# Mutating a helical minibinder against a Pseudomonas chemotaxis protein

The target is a methyl-accepting chemotaxis protein from Pseudomonas aeruginosa, or possibly one domain of it. Its site is a long, mostly helical surface, with a run of nonpolar side chains interspersed with charged ones, mainly acidic.

Target sequence: AVVDSLNMDITEINTLNQEGVENLQATLRACGELETQAGRGFAVVADEVRNLAHRAQESALQIQKMIEELQVGARE

Starting binder, 80 residues: SLSEAEFKKLLKKIIKAAKKAKKEAQQVLQNLKQDFKDLAKKPDDDKSKEALKALKALIKNVEKEIKALDKLIKDAEKLL

Backbone model:
């Protein structure tokens, strides 16, 4: 039951990571058009968001693996 | 099967990883909110409105991720 809560939590985090990639792409597209017209940098923000999405996905996979190890250990 | 000590060791690793991810997301959130404020001060046009809308959606998503990480941390701490 409590291990099931961890699975639900990591599943929600993975869903949010997928939504984050979509929001990132929309933000980069909109900001890229603004940068072209204004010549101002959202490039720093875009790099930070891209790095966050990458690191968030890496972290979620590591956490998911550890939760799976807990599940296997608990079932024996 | 996992011993109690091994089980708790894994939980502590999960908590540590989730806390690191939360801290990184909080730093990004702070930067995004500042960018939103800066962009909102500029003269308004359709492309600026679209960028603000997209940035607001991204901010909301990062806020949700921070809450989800906090919930994971709390749920894992309950098992210790």
């Amino acid at each position: 039951a409590v291990v099931d809560s961890l699975n639900m939590d990591i599943t929600e985090i993975n869903t949010l990571n997928q939504e984050g990639v979509e929001n990132l792409q929309a933000t980069l597209r909109a900001c890229g058009e603004l940068e072209t017209q204004a010549g101002r940098g959202f490039a720093v923000v875009a790099d930070e968001v891209r790095n966050l999405a990458h690191r968030a996905q890496e972290s979620a996979l590591q956490i998911q693996k550890m939760i799976e190890e807990l599940q296997v250990g608990a079932r024996e | 099967s996992l011993s109690e000590a091994e089980f708790k060791k894994l939980l502590k690793k999960i908590i540590k990883a989730a806390k690191k991810a939360k801290k990184e997301a909080q730093q990004v959130l702070q930067n995004l909110k500042q960018d939103f404020k800066d962009l909102a001060k500029k003269p308004d046009d359709d492309k600026s409105k679209e960028a603000l809308k997209a940035l607001k959606a991204l901010i909301k998503n990062v806020e949700k991720e921070i809450k989800a990480l906090d919930k994971l941390i709390k749920d894992a701490e309950k098992l210790l």

The binder lays two helices along this site. Helix 1 runs from target L70 toward F42, and helix 2 returns past target T27 and L16 to L6. All structures and effects on binding described here are computed, not measured. Each variant is made from and compared with the reference, the best design up to that point.

## S1H

S1H leaves predicted affinity essentially unchanged. Serine and histidine alike only graze target G73 from the binder's N-terminal loop, so the ring adds no steady contact. The starting design remains the reference.

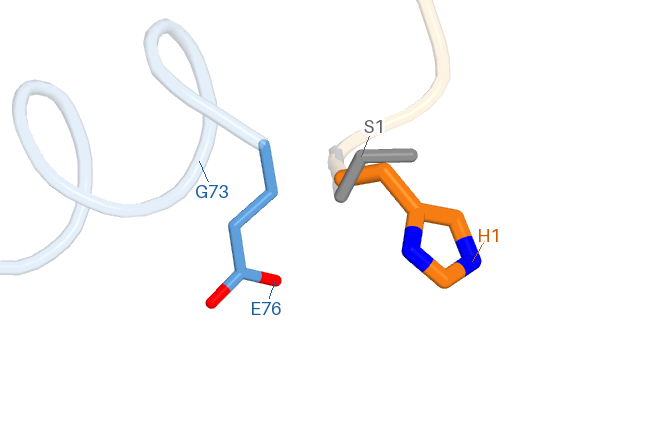
S1H near target G73 and E76, with the old side chain in gray, the new one in orange and target residues in blue. Here and below, any dashes link polar atoms that lie close in one sampled model; the text goes by what most predictions agree on, which may be fewer bonds.

## L39Q

With L39Q, the design is far less likely to bind, by the model. Binder L39, on helix 1, rests against target F42, whereas the variant cannot be placed reliably on the target. A polar amide is probably a poor substitute for leucine against an aromatic ring.

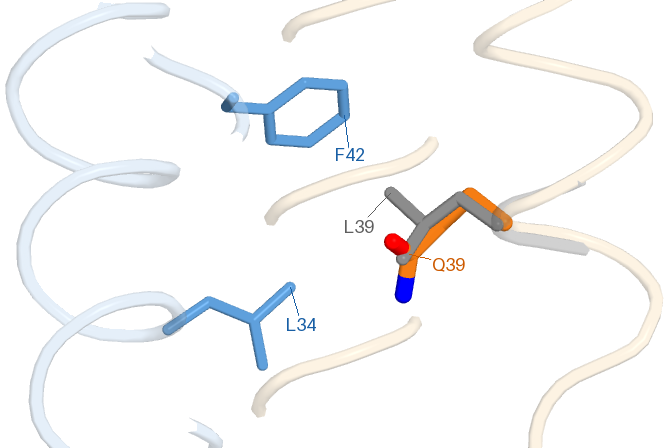
L39Q laid onto the earlier design's pose, beside target L34 and F42.

## S1H+E24Q

S1H+E24Q is computed to be strongly unfavorable, and no dependable binding mode emerges. In the reference, binder E24 on helix 1 forms a salt bridge with target R55, which neutral glutamine cannot reproduce. Since S1H alone makes little difference, the lost charge pair is the likely cause.

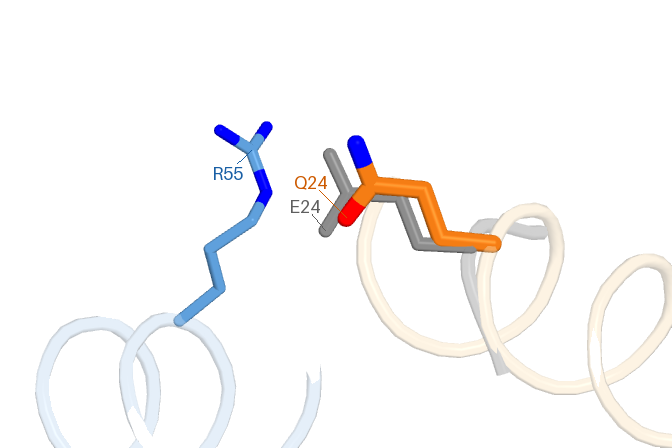
E24Q superimposed on the earlier design's pose, with target R55.

## A51E

A51E underperforms severely in silico. Binder A51 on helix 2 just brushes target A30, and with glutamate there the complex no longer has a well-defined arrangement. A longer, charged side chain may be hard to fit so close to the target helix.

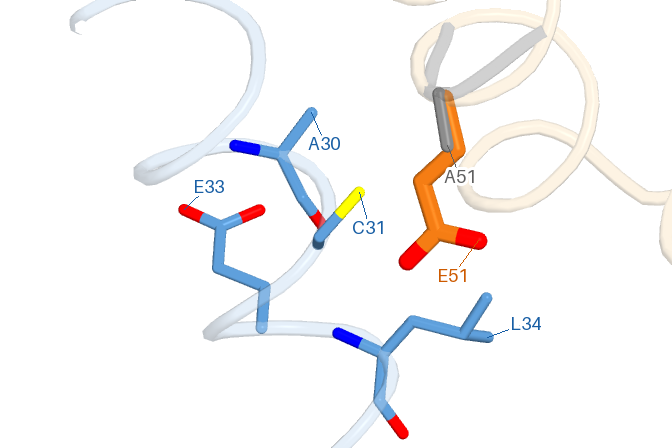
A51E laid onto the earlier design's pose, among target A30, C31, E33 and L34.

## L10I

Predicted affinity increases with L10I. On helix 1, leucine lies against target E69 and L70; isoleucine keeps L70 and trades E69 for M66. Moving the branch point seems to give this hydrophobic side chain a better-matched, nonpolar partner. L10I is carried forward in the new reference.

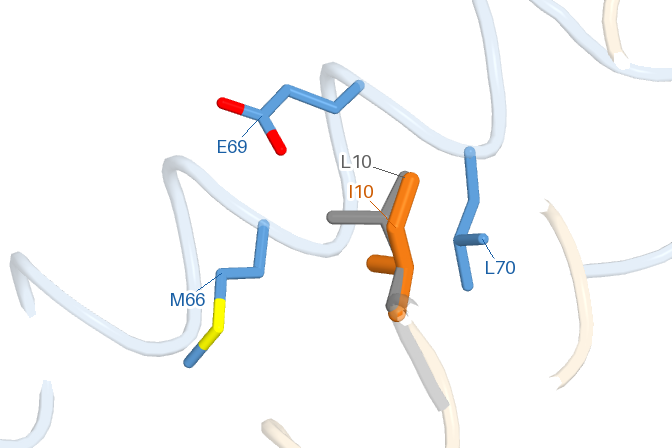
L10I with target M66, E69 and L70.

## E65Q

The E65Q variant is predicted to bind much more tightly. The glutamate, on helix 2, only skims target I13, L16, N17 and A56, while glutamine settles against L16. Binder L55 also gains contact with target T27. Glutamine offers similar reach without the charge, so it plausibly costs less to shield from water in these partly nonpolar surroundings. The reference becomes L10I+E65Q.

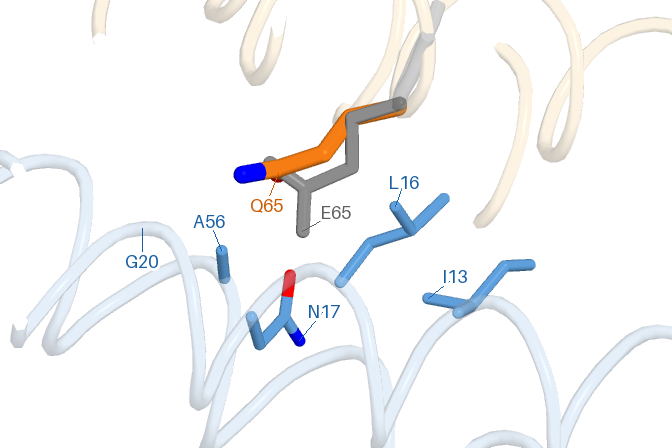
E65Q surrounded by target I13, L16, N17, G20 and A56.

## L58G

L58G sharply decreases predicted affinity. Leucine reaches from helix 2 to target N23, L24 and V49, but glycine retains only a glancing contact with N23. Hydrogen bonds from binder N31 to target E48 and from the binder A54 backbone to target T27 also disappear. Some contacts form elsewhere, yet glycine probably leaves a cavity and may loosen the helix.

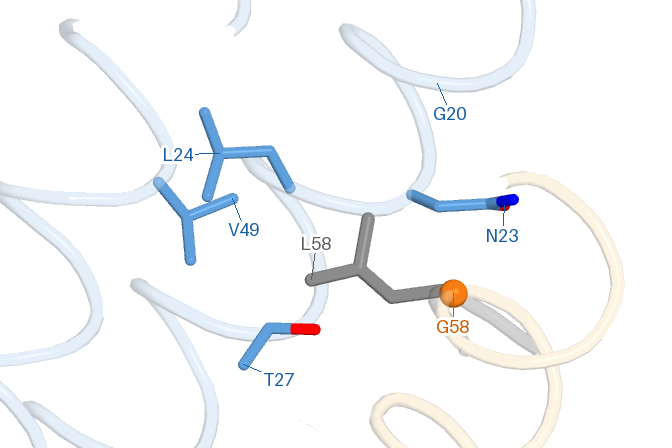
L58G facing target G20, N23, L24, T27 and V49.

## L79I

L79I is computed to be about neutral. Near the end of helix 2, either isomer covers target V2 and L6, suggesting that the branching matters little here. The reference keeps leucine.

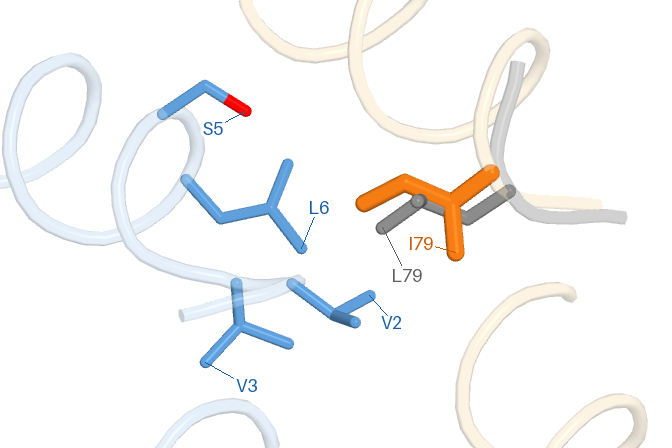
L79I beside target V2, V3, S5 and L6.

## A76I

The A76I variant is predicted to bind more weakly. Alanine on helix 2 scarcely reaches target L6. Isoleucine does pack against it, but binder L72 and L79 both lose their hold on that same leucine. The added bulk appears to displace packing that is already useful.

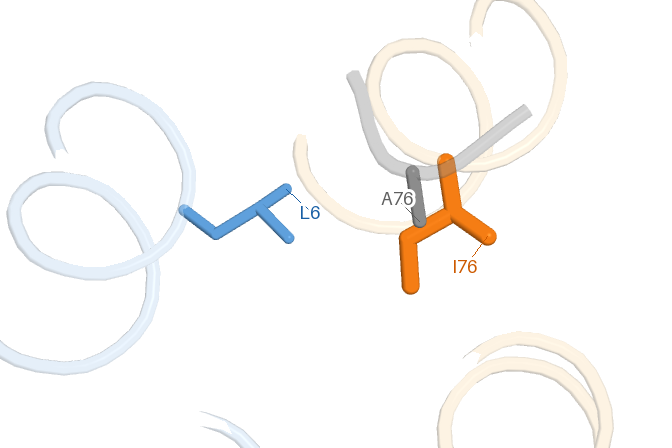
A76I next to target L6.

## I14S+A51I

By the model, I14S+A51I makes binding much less likely, and the variant has no trustworthy docked structure. In the reference, binder I14 on helix 1 meets target M66 and I67, and binder A51 now sits against target A30. Serine removes hydrophobic surface at one site while isoleucine may crowd the other; their effects cannot be separated.

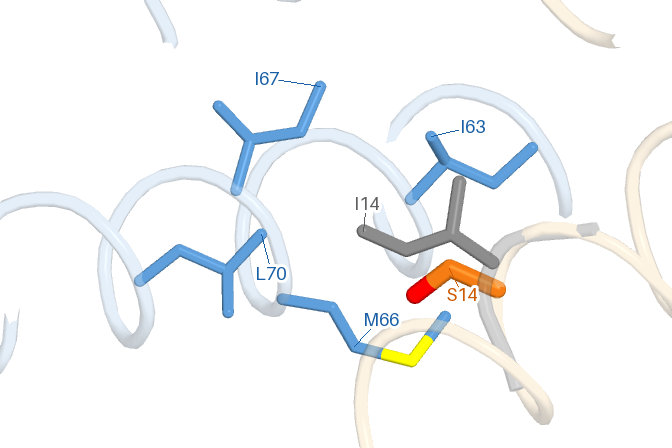
I14S overlaid on the earlier design's pose, with target I63, M66, I67 and L70.

## L55I

Predicted affinity holds steady with L55I. This helix 2 residue stays on target F42 and swaps target T27 for C31. Either aliphatic side chain seems adequate to cover the aromatic ring, and the mutation is not kept.

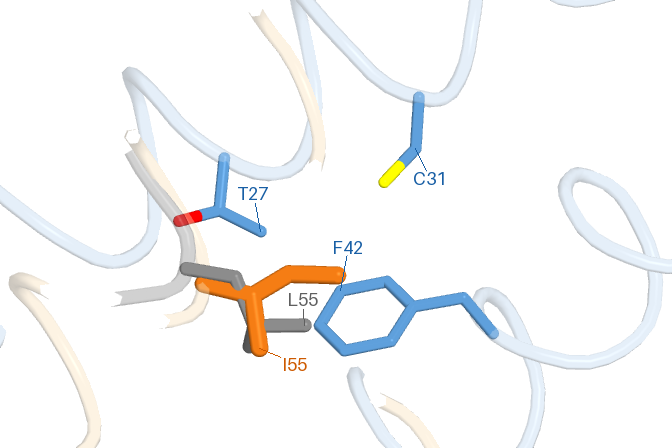
L55I among target T27, C31 and F42.

## D35E+A76W

Together, D35E+A76W are computed to be highly unfavorable, leaving the binder's placement uncertain. In the reference, binder D35 on helix 1 contacts target F42 and V45, and binder A76 lies near target L6. Crowding by tryptophan would fit the A76I result, but the longer acid at position 35 could also be responsible.

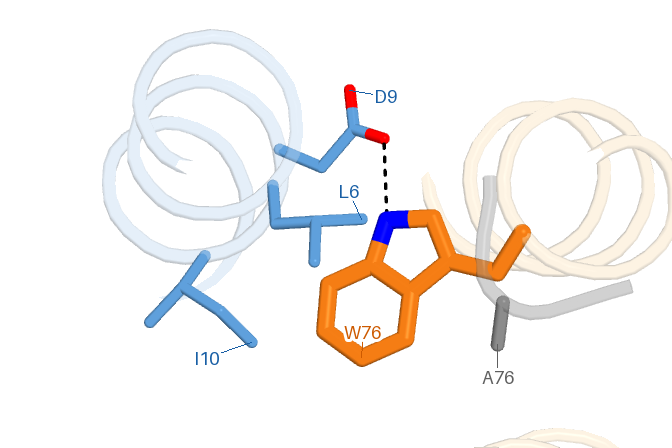
A76W with target L6, D9 and I10.

## S48Y+K64I

S48Y+K64I underperforms the reference in silico. On helix 2, tyrosine turns serine's faint contact with target L34 into real packing, and isoleucine lies on target L16 as lysine does. These contacts do not explain the decline, and neither mutation is tested alone.

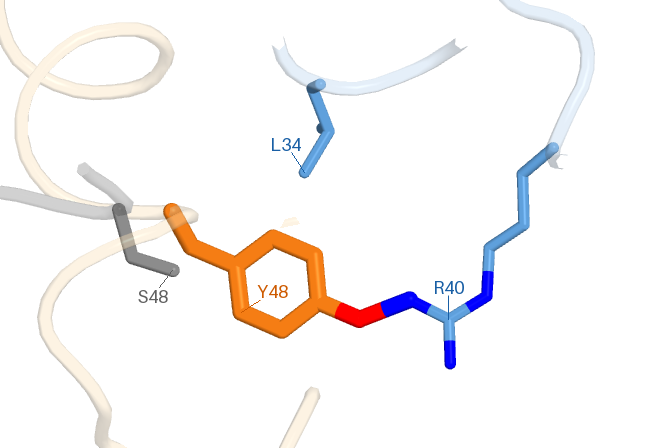
S48Y near target L34 and R40.

## E50K

E50K has no appreciable effect on predicted binding. With either charge, this helix 2 residue only grazes target A30, so it probably lies outside the working interface. The reference is unchanged.

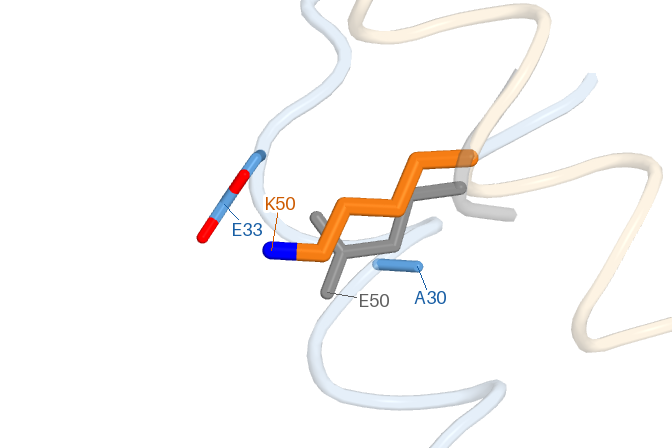
E50K beside target A30 and E33.

## N31D

In silico, N31D performs on a par with the reference. Asparagine on helix 1 hydrogen-bonds to target E48; aspartate loses that bond and puts a like charge nearby. New packing, of the aspartate on target V45 and binder A51 on target C31, may offset the cost. The reference retains asparagine.

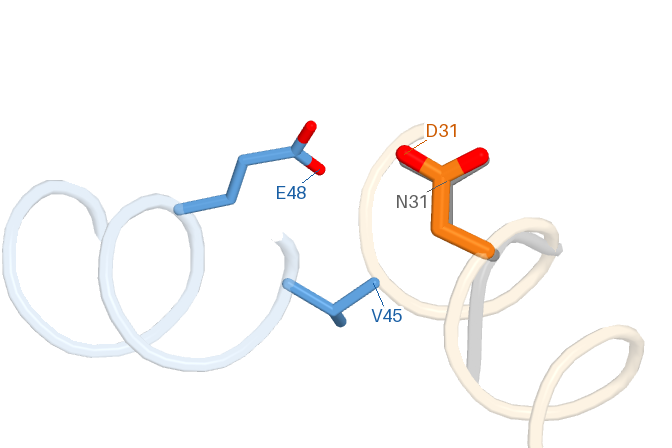
N31D with target V45 and E48.

## A51V

Predicted affinity decreases with A51V. Valine extends alanine's contact with target A30 to C31 and L34, but binder L55 comes off target T27. Read alongside A51E and the variant containing A51I, this suggests that the helices approach too closely here for a larger side chain.

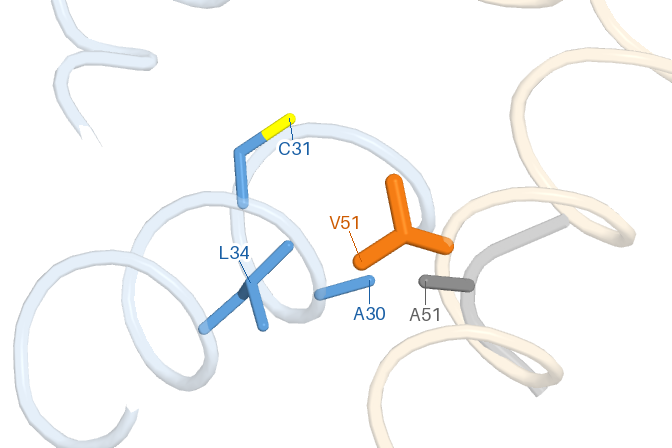
A51V against target A30, C31 and L34.

## L11G

The L11G variant is predicted to bind about as tightly as the reference. Leucine on helix 1 touches target L70, whereas glycine has no lasting contact. Binder L2, I14 and L79 also lose some packing, while binder K78 picks up target V2. Continued coverage of L70 by binder F7 and I10 may explain the tolerance. The mutation is not carried forward.

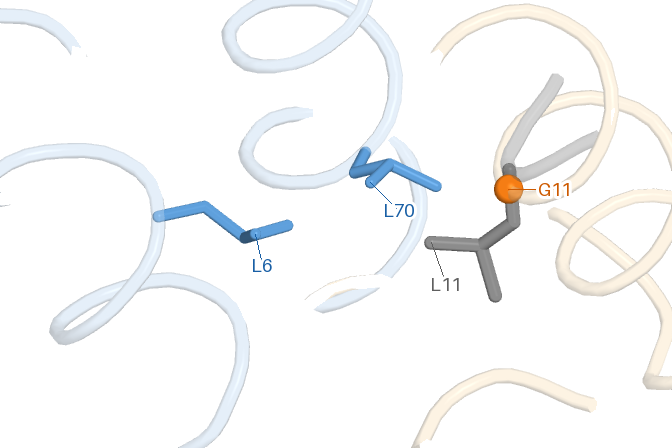
L11G near target L6 and L70.

## A25H+K64R

A25H+K64R outperforms the reference in silico. On helix 1, histidine leans on target L52, which alanine hardly reaches. On helix 2, arginine preserves lysine's contact with target L16 and adds a salt bridge to E19. Binder A51 and L58 also gain target C31 and F42, respectively. Either mutation could account for the improvement, and both join the reference.

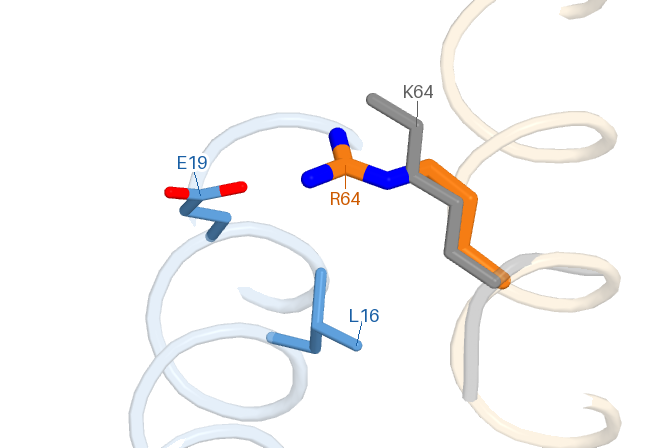
K64R with target L16 and E19.

## L58T+L79F

L58T+L79F is computed to be unfavorable. Of binder L58's target partners, N23, L24, F42 and V49, threonine keeps only V49. At position 79, phenylalanine contacts target V2 in place of L6, and binder V28, L32 and A51 lose packing too. An underfilled site at 58 would agree with L58G, although L79F may contribute.

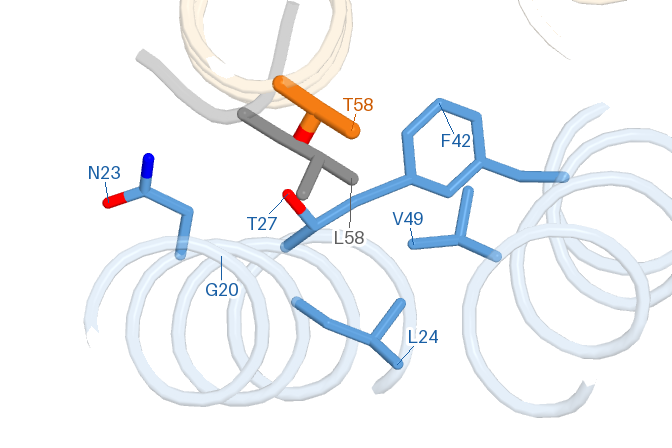
L58T facing target N23, L24, T27, F42 and V49.

## The final design

The best design is L10I+A25H+K64R+E65Q. It has a confidently modelled interface and is predicted to bind far more tightly than the start.

Final sequence: SLSEAEFKKILKKIIKAAKKAKKEHQQVLQNLKQDFKDLAKKPDDDKSKEALKALKALIKNVERQIKALDKLIKDAEKLL

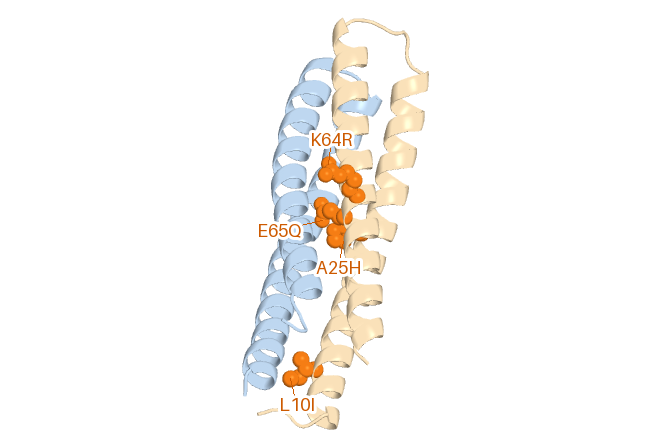
The final complex, with the target in pale blue, the binder in pale orange and side chains that differ from the start as orange spheres.

## What this target wants from a binder

The predictions favor hydrophobic packing along both binder helices: isoleucine at 10 against target M66 and L70, leucine or isoleucine at 55 against F42, and a full-sized leucine at 58 among N23, L24, F42 and V49. Leucine is also preferred to glutamine at binder 39, and binder I14 is probably worth keeping, though it is never changed alone.

Among polar positions, they favor neutral glutamine over glutamate at binder 65, beside target L16, and an acid at binder 24, opposite target R55. Histidine at 25 on target L52 and arginine at 64 reaching target E19 are supported as a pair.

They argue against shrinking binder L58 and against enlarging binder A51 or A76. At those two alanines, a bigger side chain makes new contacts while its neighbors lose theirs, and predicted affinity falls.